# Mutating a minibinder against L-rhamnose mutarotase

The target is L-rhamnose mutarotase from the Terrabacteria group.

Target sequence: MKIGLHTRLKPGAEERYEEYHRAVWPEVLEGIRRVGISKYVIFRDGLDLFHFIECDDYDHAIAELARSPLNQKWEAEMAPMTTVAHDFSGKGSDRMSLIFEL

Starting binder sequence: MTIEELLKELEELVEQVRKIIAGSSEVEMFMAIARDLKQKYESGAVKTPEDREELKEDLREMIEVVRNALRRLRAQQ

In silico complex, binder last:
Amino acid sequence: MKIGLHTRLKPGAEERYEEYHRAVWPEVLEGIRRVGISKYVIFRDGLDLFHFIECDDYDHAIAELARSPLNQKWEAEMAPMTTVAHDFSGKGSDRMSLIFEL
Amino acid sequence: MTIEELLKELEELVEQVRKIIAGSSEVEMFMAIARDLKQKYESGAVKTPEDREELKEDLREMIEVVRNALRRLRAQQ
């Protein structure tokens, strides 16, 4: 399944956010793969971030990440830089509608 | 394993990583997580059998994470 997320940066956090993502901790990358995420892409336009994720079961993946101390620590590093963060609660407040796929 | 045994195992593994990559953001992250899990246990916040099992699962996850990091780091030497 394909998932689109919309999150948002604080003004001035753009360079620091990109810097973190040029050198994501290897353990975080492995954790993302372990929960079944096979592709993860982030685009930035101004302060808006658009995440594109491919996985078999996103609700399961997000539930596993939500309880993981490793993911919690990574999210704590991101929190000071965002005004709208990735929603790990399962409510899907960050989810965009998929309206077309070729 | 008990929570105390799992905490000891995690701390020993993190120390082994620290000896290889002291001062890196990776080891600082491992140390911070290990301290947070230990504090959660010692503060008395973990009361129910369900809370205890959740903490054990978190500790087991972090033990595996740090073991994998050790294997990677040793292979790079």

All structures and binding outcomes here come from computation, not experiment.

## Ser25Pro

What does Ser25Pro do to the starting binder? It brings a predicted loss, so the start remains the working design. The serine, in helix 2, hydrogen-bonds to target Trp25, whereas proline, which cannot donate a hydrogen bond, makes no lasting contact.

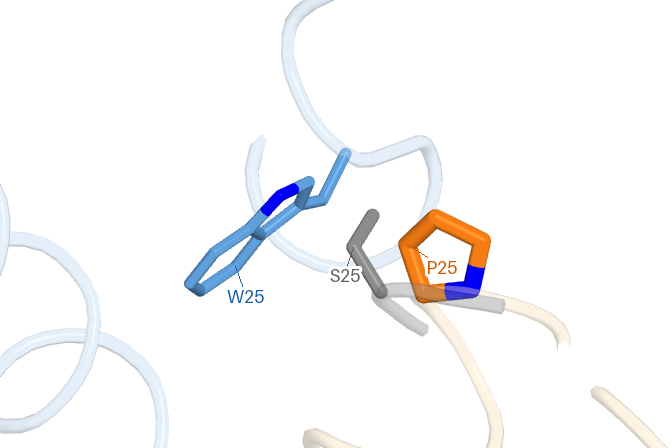
Ser25Pro beside target Trp25, with the old side chain gray, the new one orange and target residues blue. These views use one predicted model apiece and draw its polar contacts as dashes; the text follows the consensus of the predictions, so the two can differ.

## Glu57Trp, Glu61Ser and Met62Tyr

How does helix 3 take Glu57Trp, Glu61Ser and Met62Tyr? The predicted loss is large. Binder Glu57 has no stable contact, but Glu61 hydrogen-bonds to target Ser68, and Met62 rests against target Pro69 and Leu70. Disturbing either could explain why this design cannot be placed reliably.

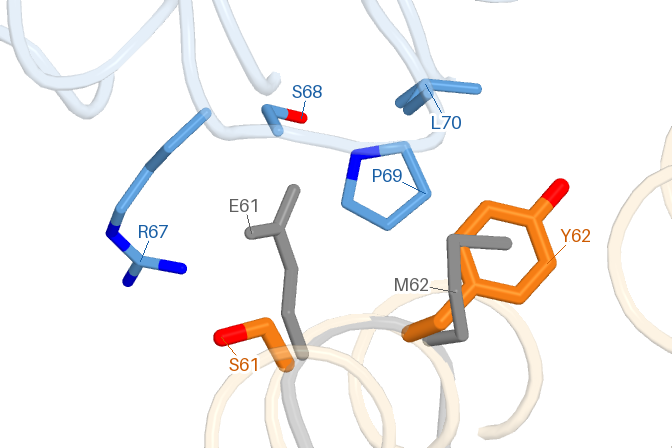
Met62Tyr and Glu61Ser laid onto the earlier pose, with target Arg67, Ser68, Pro69 and Leu70.

## Met29Val, Met62Ile and Asn68Lys

What about Met29Val, Met62Ile and Asn68Lys? The predicted effect is strongly negative, and the pose becomes uncertain. Both methionines touch target Leu70, with Met29 also reaching target Trp25, while binder Asn68 only grazes target Glu30. Shorter, branched residues may fit this hydrophobic patch poorly, though no mutation is isolated.

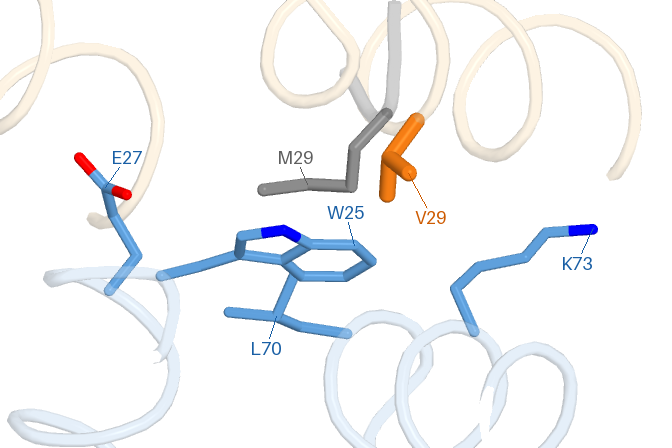
Met29Val with target Trp25, Glu27, Leu70 and Lys73.

## Met62Phe, Ala69Asn and Arg72Met

Where do Met62Phe, Ala69Asn and Arg72Met lead? To a large predicted loss, with no dependable pose. Binder Arg72 lies against target Pro26 and forms a salt bridge with target Glu27, which binder Ala69 just brushes. Methionine cannot keep that bridge, but the other mutations may also crowd the interface.

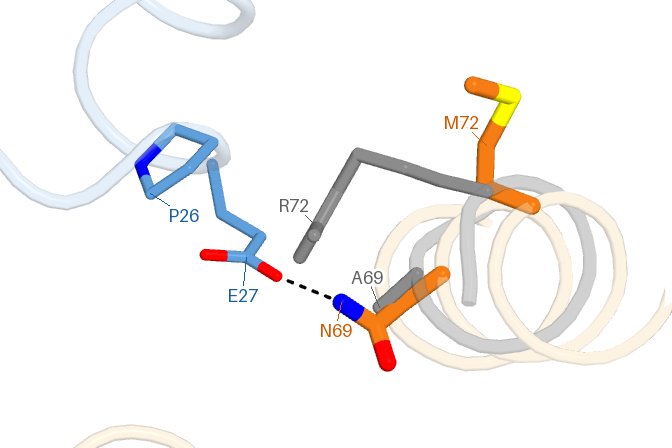
Arg72Met and Ala69Asn with target Pro26 and Glu27.

## Ile33Val

What difference does Ile33Val make? A large predicted loss follows. From helix 2, isoleucine meets target Pro69, Leu70 and Lys73; with valine, the binder's placement is unresolved. Valine is just one carbon smaller, which suggests that this spot needs close filling.

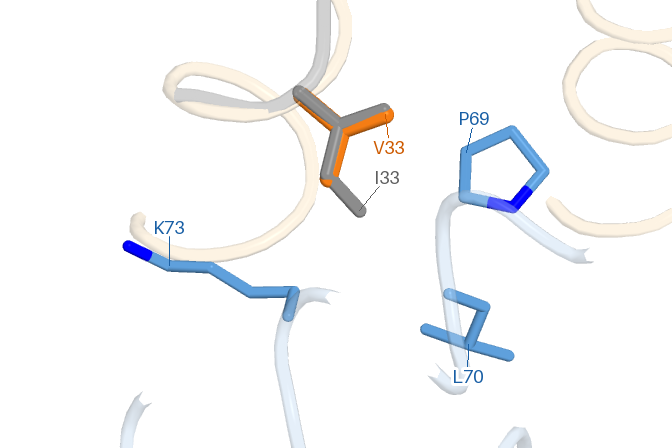
Ile33Val with target Pro69, Leu70 and Lys73.

## Glu26Lys, Asp58Leu and Met62Val

How does a design with Glu26Lys, Asp58Leu and Met62Val fare? Its predicted effect is negative. Binder Glu26 sits beside the like-charged target Glu27, so lysine might ease repulsion. However, binder Asp58 and Met62 both contact target Pro69, and without a reliable new pose the contributions stay tangled.

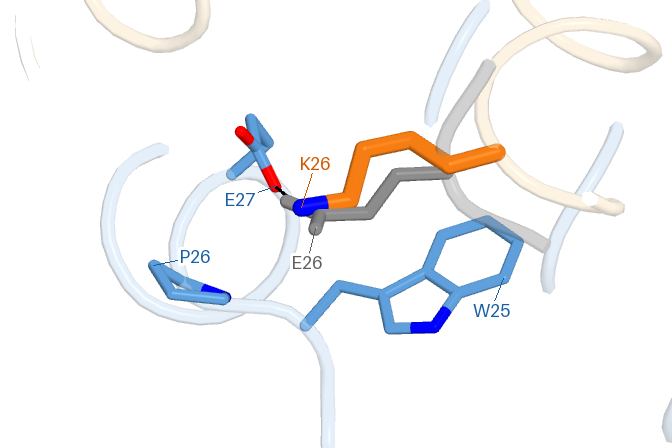
Glu26Lys with target Trp25, Pro26 and Glu27.

## Phe30Arg

Which way does Phe30Arg move the prediction? It gives a large predicted loss. The helix 2 phenylalanine lies against target Glu27, and although arginine offers an opposite charge, no convincing pose emerges. The ring's shape and hydrophobic surface may matter more here than charge pairing.

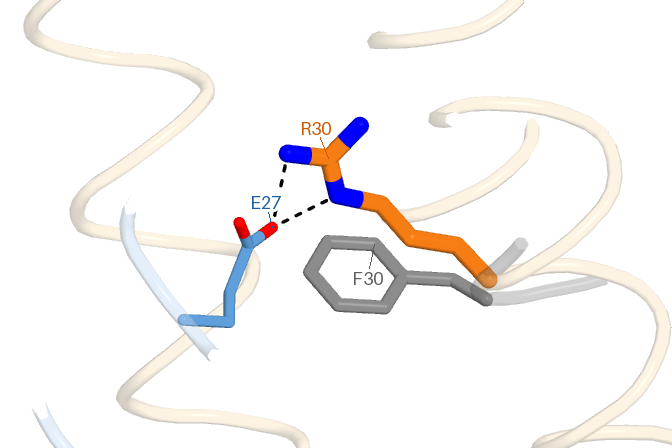
Phe30Arg with target Glu27.

## Ile33Val and Arg72Lys

What if Ile33Val comes with Arg72Lys? The pair is a predicted loss, though milder than Ile33Val alone. Trimming the side chain that meets target Pro69, Leu70 and Lys73 probably hurts again. The pose is uncertain, so contacts cannot explain the smaller penalty.

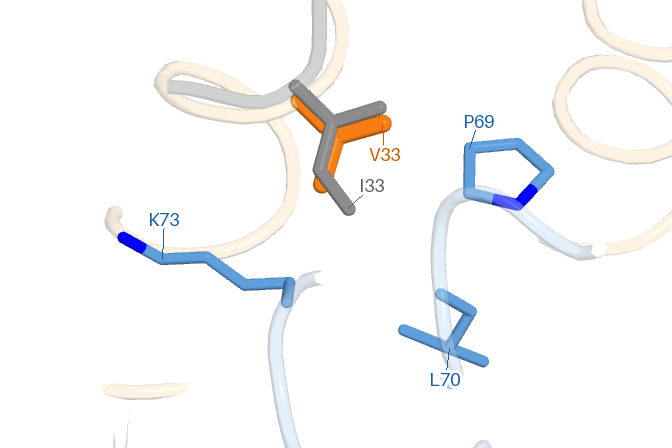
Ile33Val beside target Pro69, Leu70 and Lys73.

## Ser25Asn and Glu57Asp

What comes of Ser25Asn with Glu57Asp? The predicted effect is negative. Asparagine is polar, yet it does not keep serine's hydrogen bond to target Trp25. Binder position 57 engages the target in neither form, making the lost bond the likelier cause.

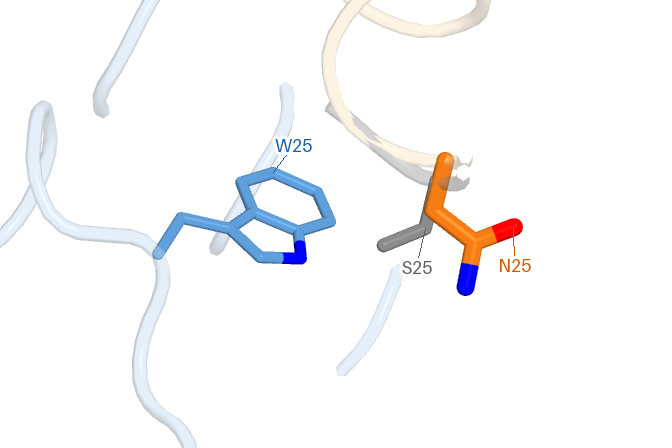
Ser25Asn with target Trp25.

## Ala32Thr, Glu61Leu and Asn68His

How do Ala32Thr, Glu61Leu and Asn68His play out? They produce a large predicted loss and a doubtful pose. Binder Ala32 and Asn68 only skim target Lys73 and Glu30, respectively. Leucine cannot make Glu61's side-chain hydrogen bond to target Ser68, a plausible but unproven cause.

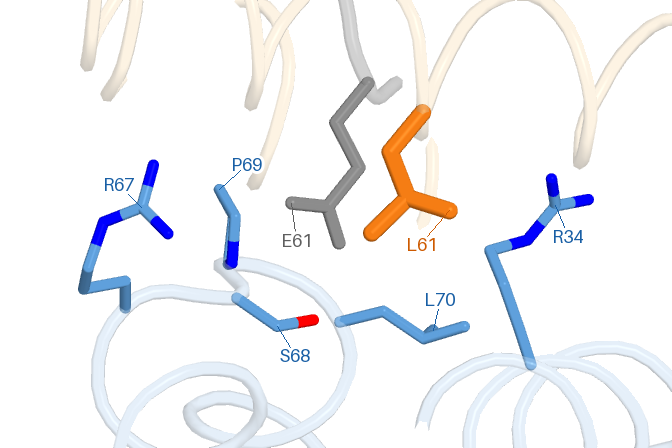
Glu61Leu with target Arg34, Arg67, Ser68, Pro69 and Leu70.

## Arg72Lys

And Arg72Lys by itself? The predicted effect is about neutral, and the start is still the working design. Lysine gives up arginine's contacts with target Pro26 and Glu27 and bridges to target Glu30 instead, while binder Val65 loses touch with target Leu70. The new salt bridge may offset those losses.

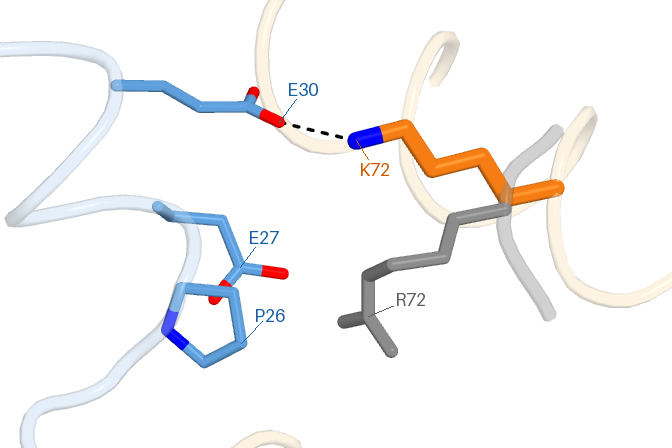
Arg72Lys with target Pro26, Glu27 and Glu30.

## Asn68Arg

What does Asn68Arg do in helix 3? It brings a predicted gain and enters the working design. Where asparagine hardly reaches target Glu30, the longer arginine forms a salt bridge with it and lies along target Arg34. These contacts apparently outweigh the repulsion between two arginines.

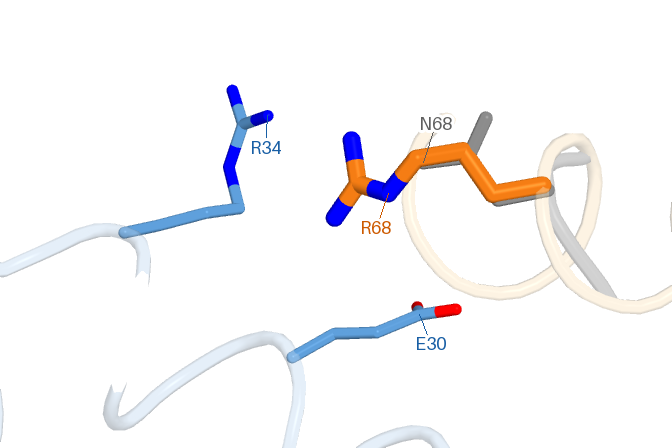
Asn68Arg with target Glu30 and Arg34.

## Glu12Ser, Ala32Gly and Arg67Glu

How does this working design respond to Glu12Ser, Ala32Gly and Arg67Glu? The prediction is essentially unchanged, and the mutations are dropped. Binder positions 12 and 67 have no lasting target contacts, and position 32 grazes target Lys73 either way, so the interface has little to register.

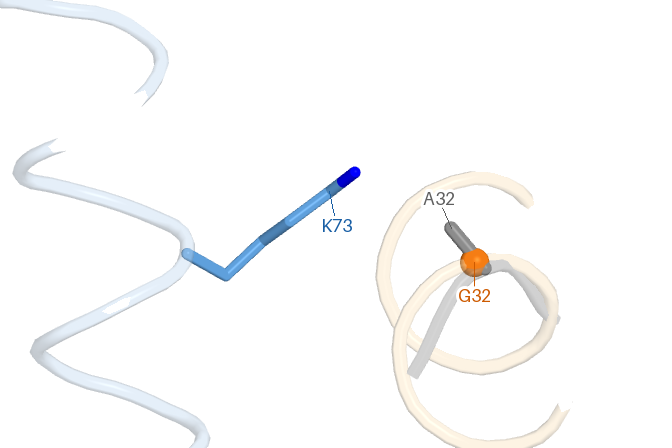
Ala32Gly with target Lys73.

## Glu57Asp and Val66Thr

What follows from Glu57Asp and Val66Thr? The predicted effect is positive, and both are carried forward. Neither helix 3 position holds a target contact before or after, but binder Met29 now also touches target Glu27. A subtle shift between the helices is possible, though neither mutation can be credited alone.

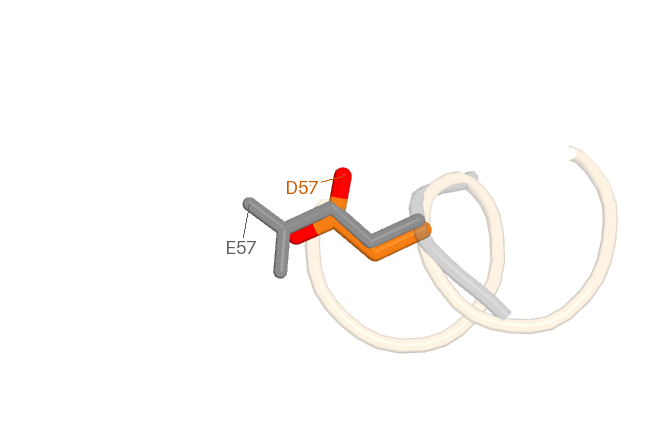
Glu57Asp, with no target residue close enough to draw.

## Arg72Tyr

Where does Arg72Tyr leave things? With a large predicted loss, so arginine stays. Tyrosine keeps neither the contact with target Pro26 nor the salt bridge to target Glu27. Given that lysine is tolerated earlier, this position seems to need a flexible, positively charged side chain.

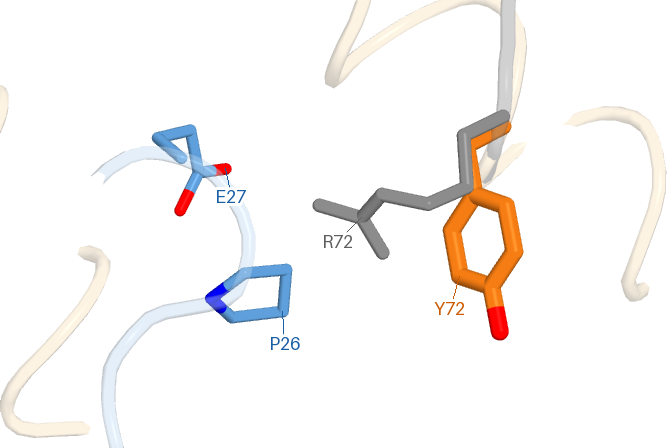
Arg72Tyr with target Pro26 and Glu27.

## Arg68Asn

What does the reversal Arg68Asn do in this background? Its predicted effect is negative, and it is discarded. Asparagine again only brushes target Glu30, losing the salt bridge and the contact with target Arg34. This supports the earlier reading that reach and charge help here.

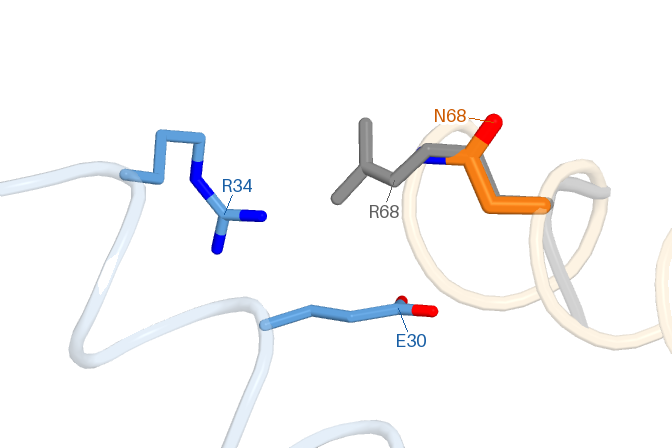
Arg68Asn with target Glu30 and Arg34.

## Leu10Phe, Ala22Pro and Asp58Gly

How does a design with Leu10Phe, Ala22Pro and Asp58Gly compare? It shows a predicted gain and becomes the working design. Binder positions 10, in helix 1, and 22, in a loop, hold no target contacts, and glycine retains only a trace of Asp58's contact with target Pro69. The contacts do not explain the gain; changes within the binder's fold might.

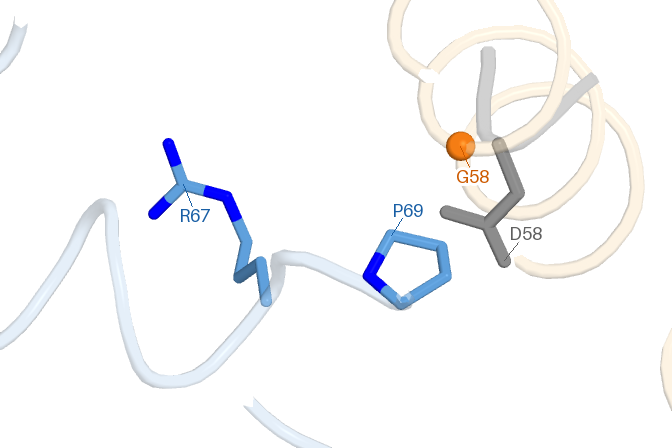
Asp58Gly with target Arg67 and Pro69.

## Lys8Arg and Gln39Ala

What is the effect of Lys8Arg with Gln39Ala? Predicted binding stays about level, and neither is kept. These positions, in helices 1 and 2, make no persistent target contact with either the old or the new residues.

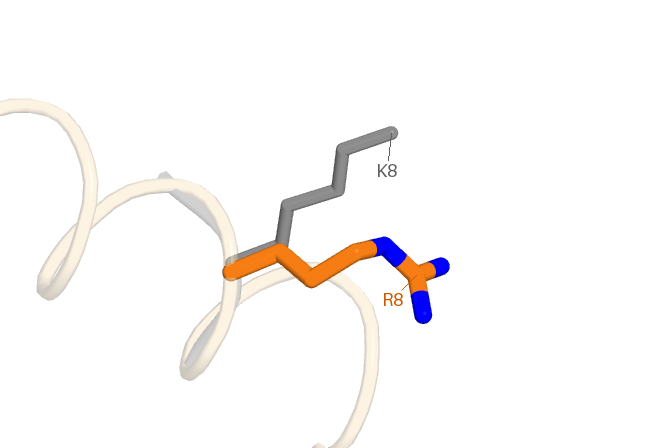
Lys8Arg, with no target residue near enough to show.

## What this target wants from a binder

The best design overall carries Leu10Phe, Ala22Pro, Glu57Asp, Asp58Gly, Val66Thr and Asn68Arg. It has a confidently modelled interface and a large predicted gain over the start.

Final binder sequence: MTIEELLKEFEELVEQVRKIIPGSSEVEMFMAIARDLKQKYESGAVKTPEDREELKDGLREMIEVTRRALRRLRAQQ

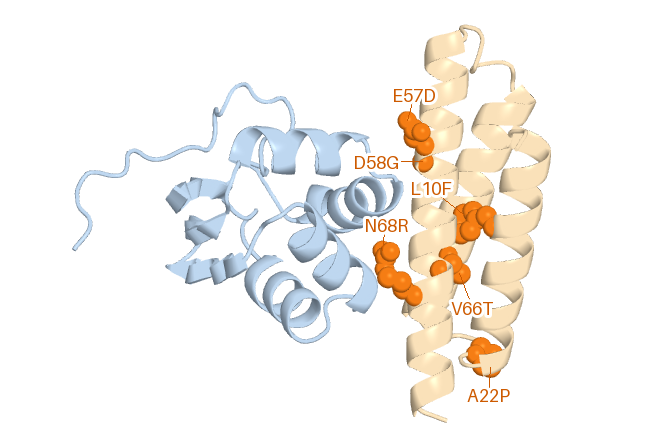
The whole final complex, with the target pale blue, the binder pale orange and side chains that differ from the start as orange spheres.

The predictions favor a closely fitted hydrophobic center from helices 2 and 3. Binder Met29, Ile33, Leu37, Met62 and Val65 cover the patch formed by target Trp25, Pro69 and Leu70, while binder Phe30 lies against target Glu27. Single mutations support isoleucine at 33 and phenylalanine at 30. Every design replacing Met29 or Met62 is a predicted loss, but other mutations always come along.

Around that center, they favor hydrogen bonds from binder Ser25 to target Trp25 and, less certainly, from binder Glu61 to target Ser68. Long, positive side chains suit the target's acidic pair: arginine at binder position 68 for Glu30, and arginine at 72 for Glu27, with lysine comparable at 72 in the starting background.

They argue against shrinking binder Ile33, putting arginine at 30, placing proline or probably asparagine at 25, and removing the positive charge at 68 or 72. Positions with little target contact are worth varying, since some combinations there bring predicted gains.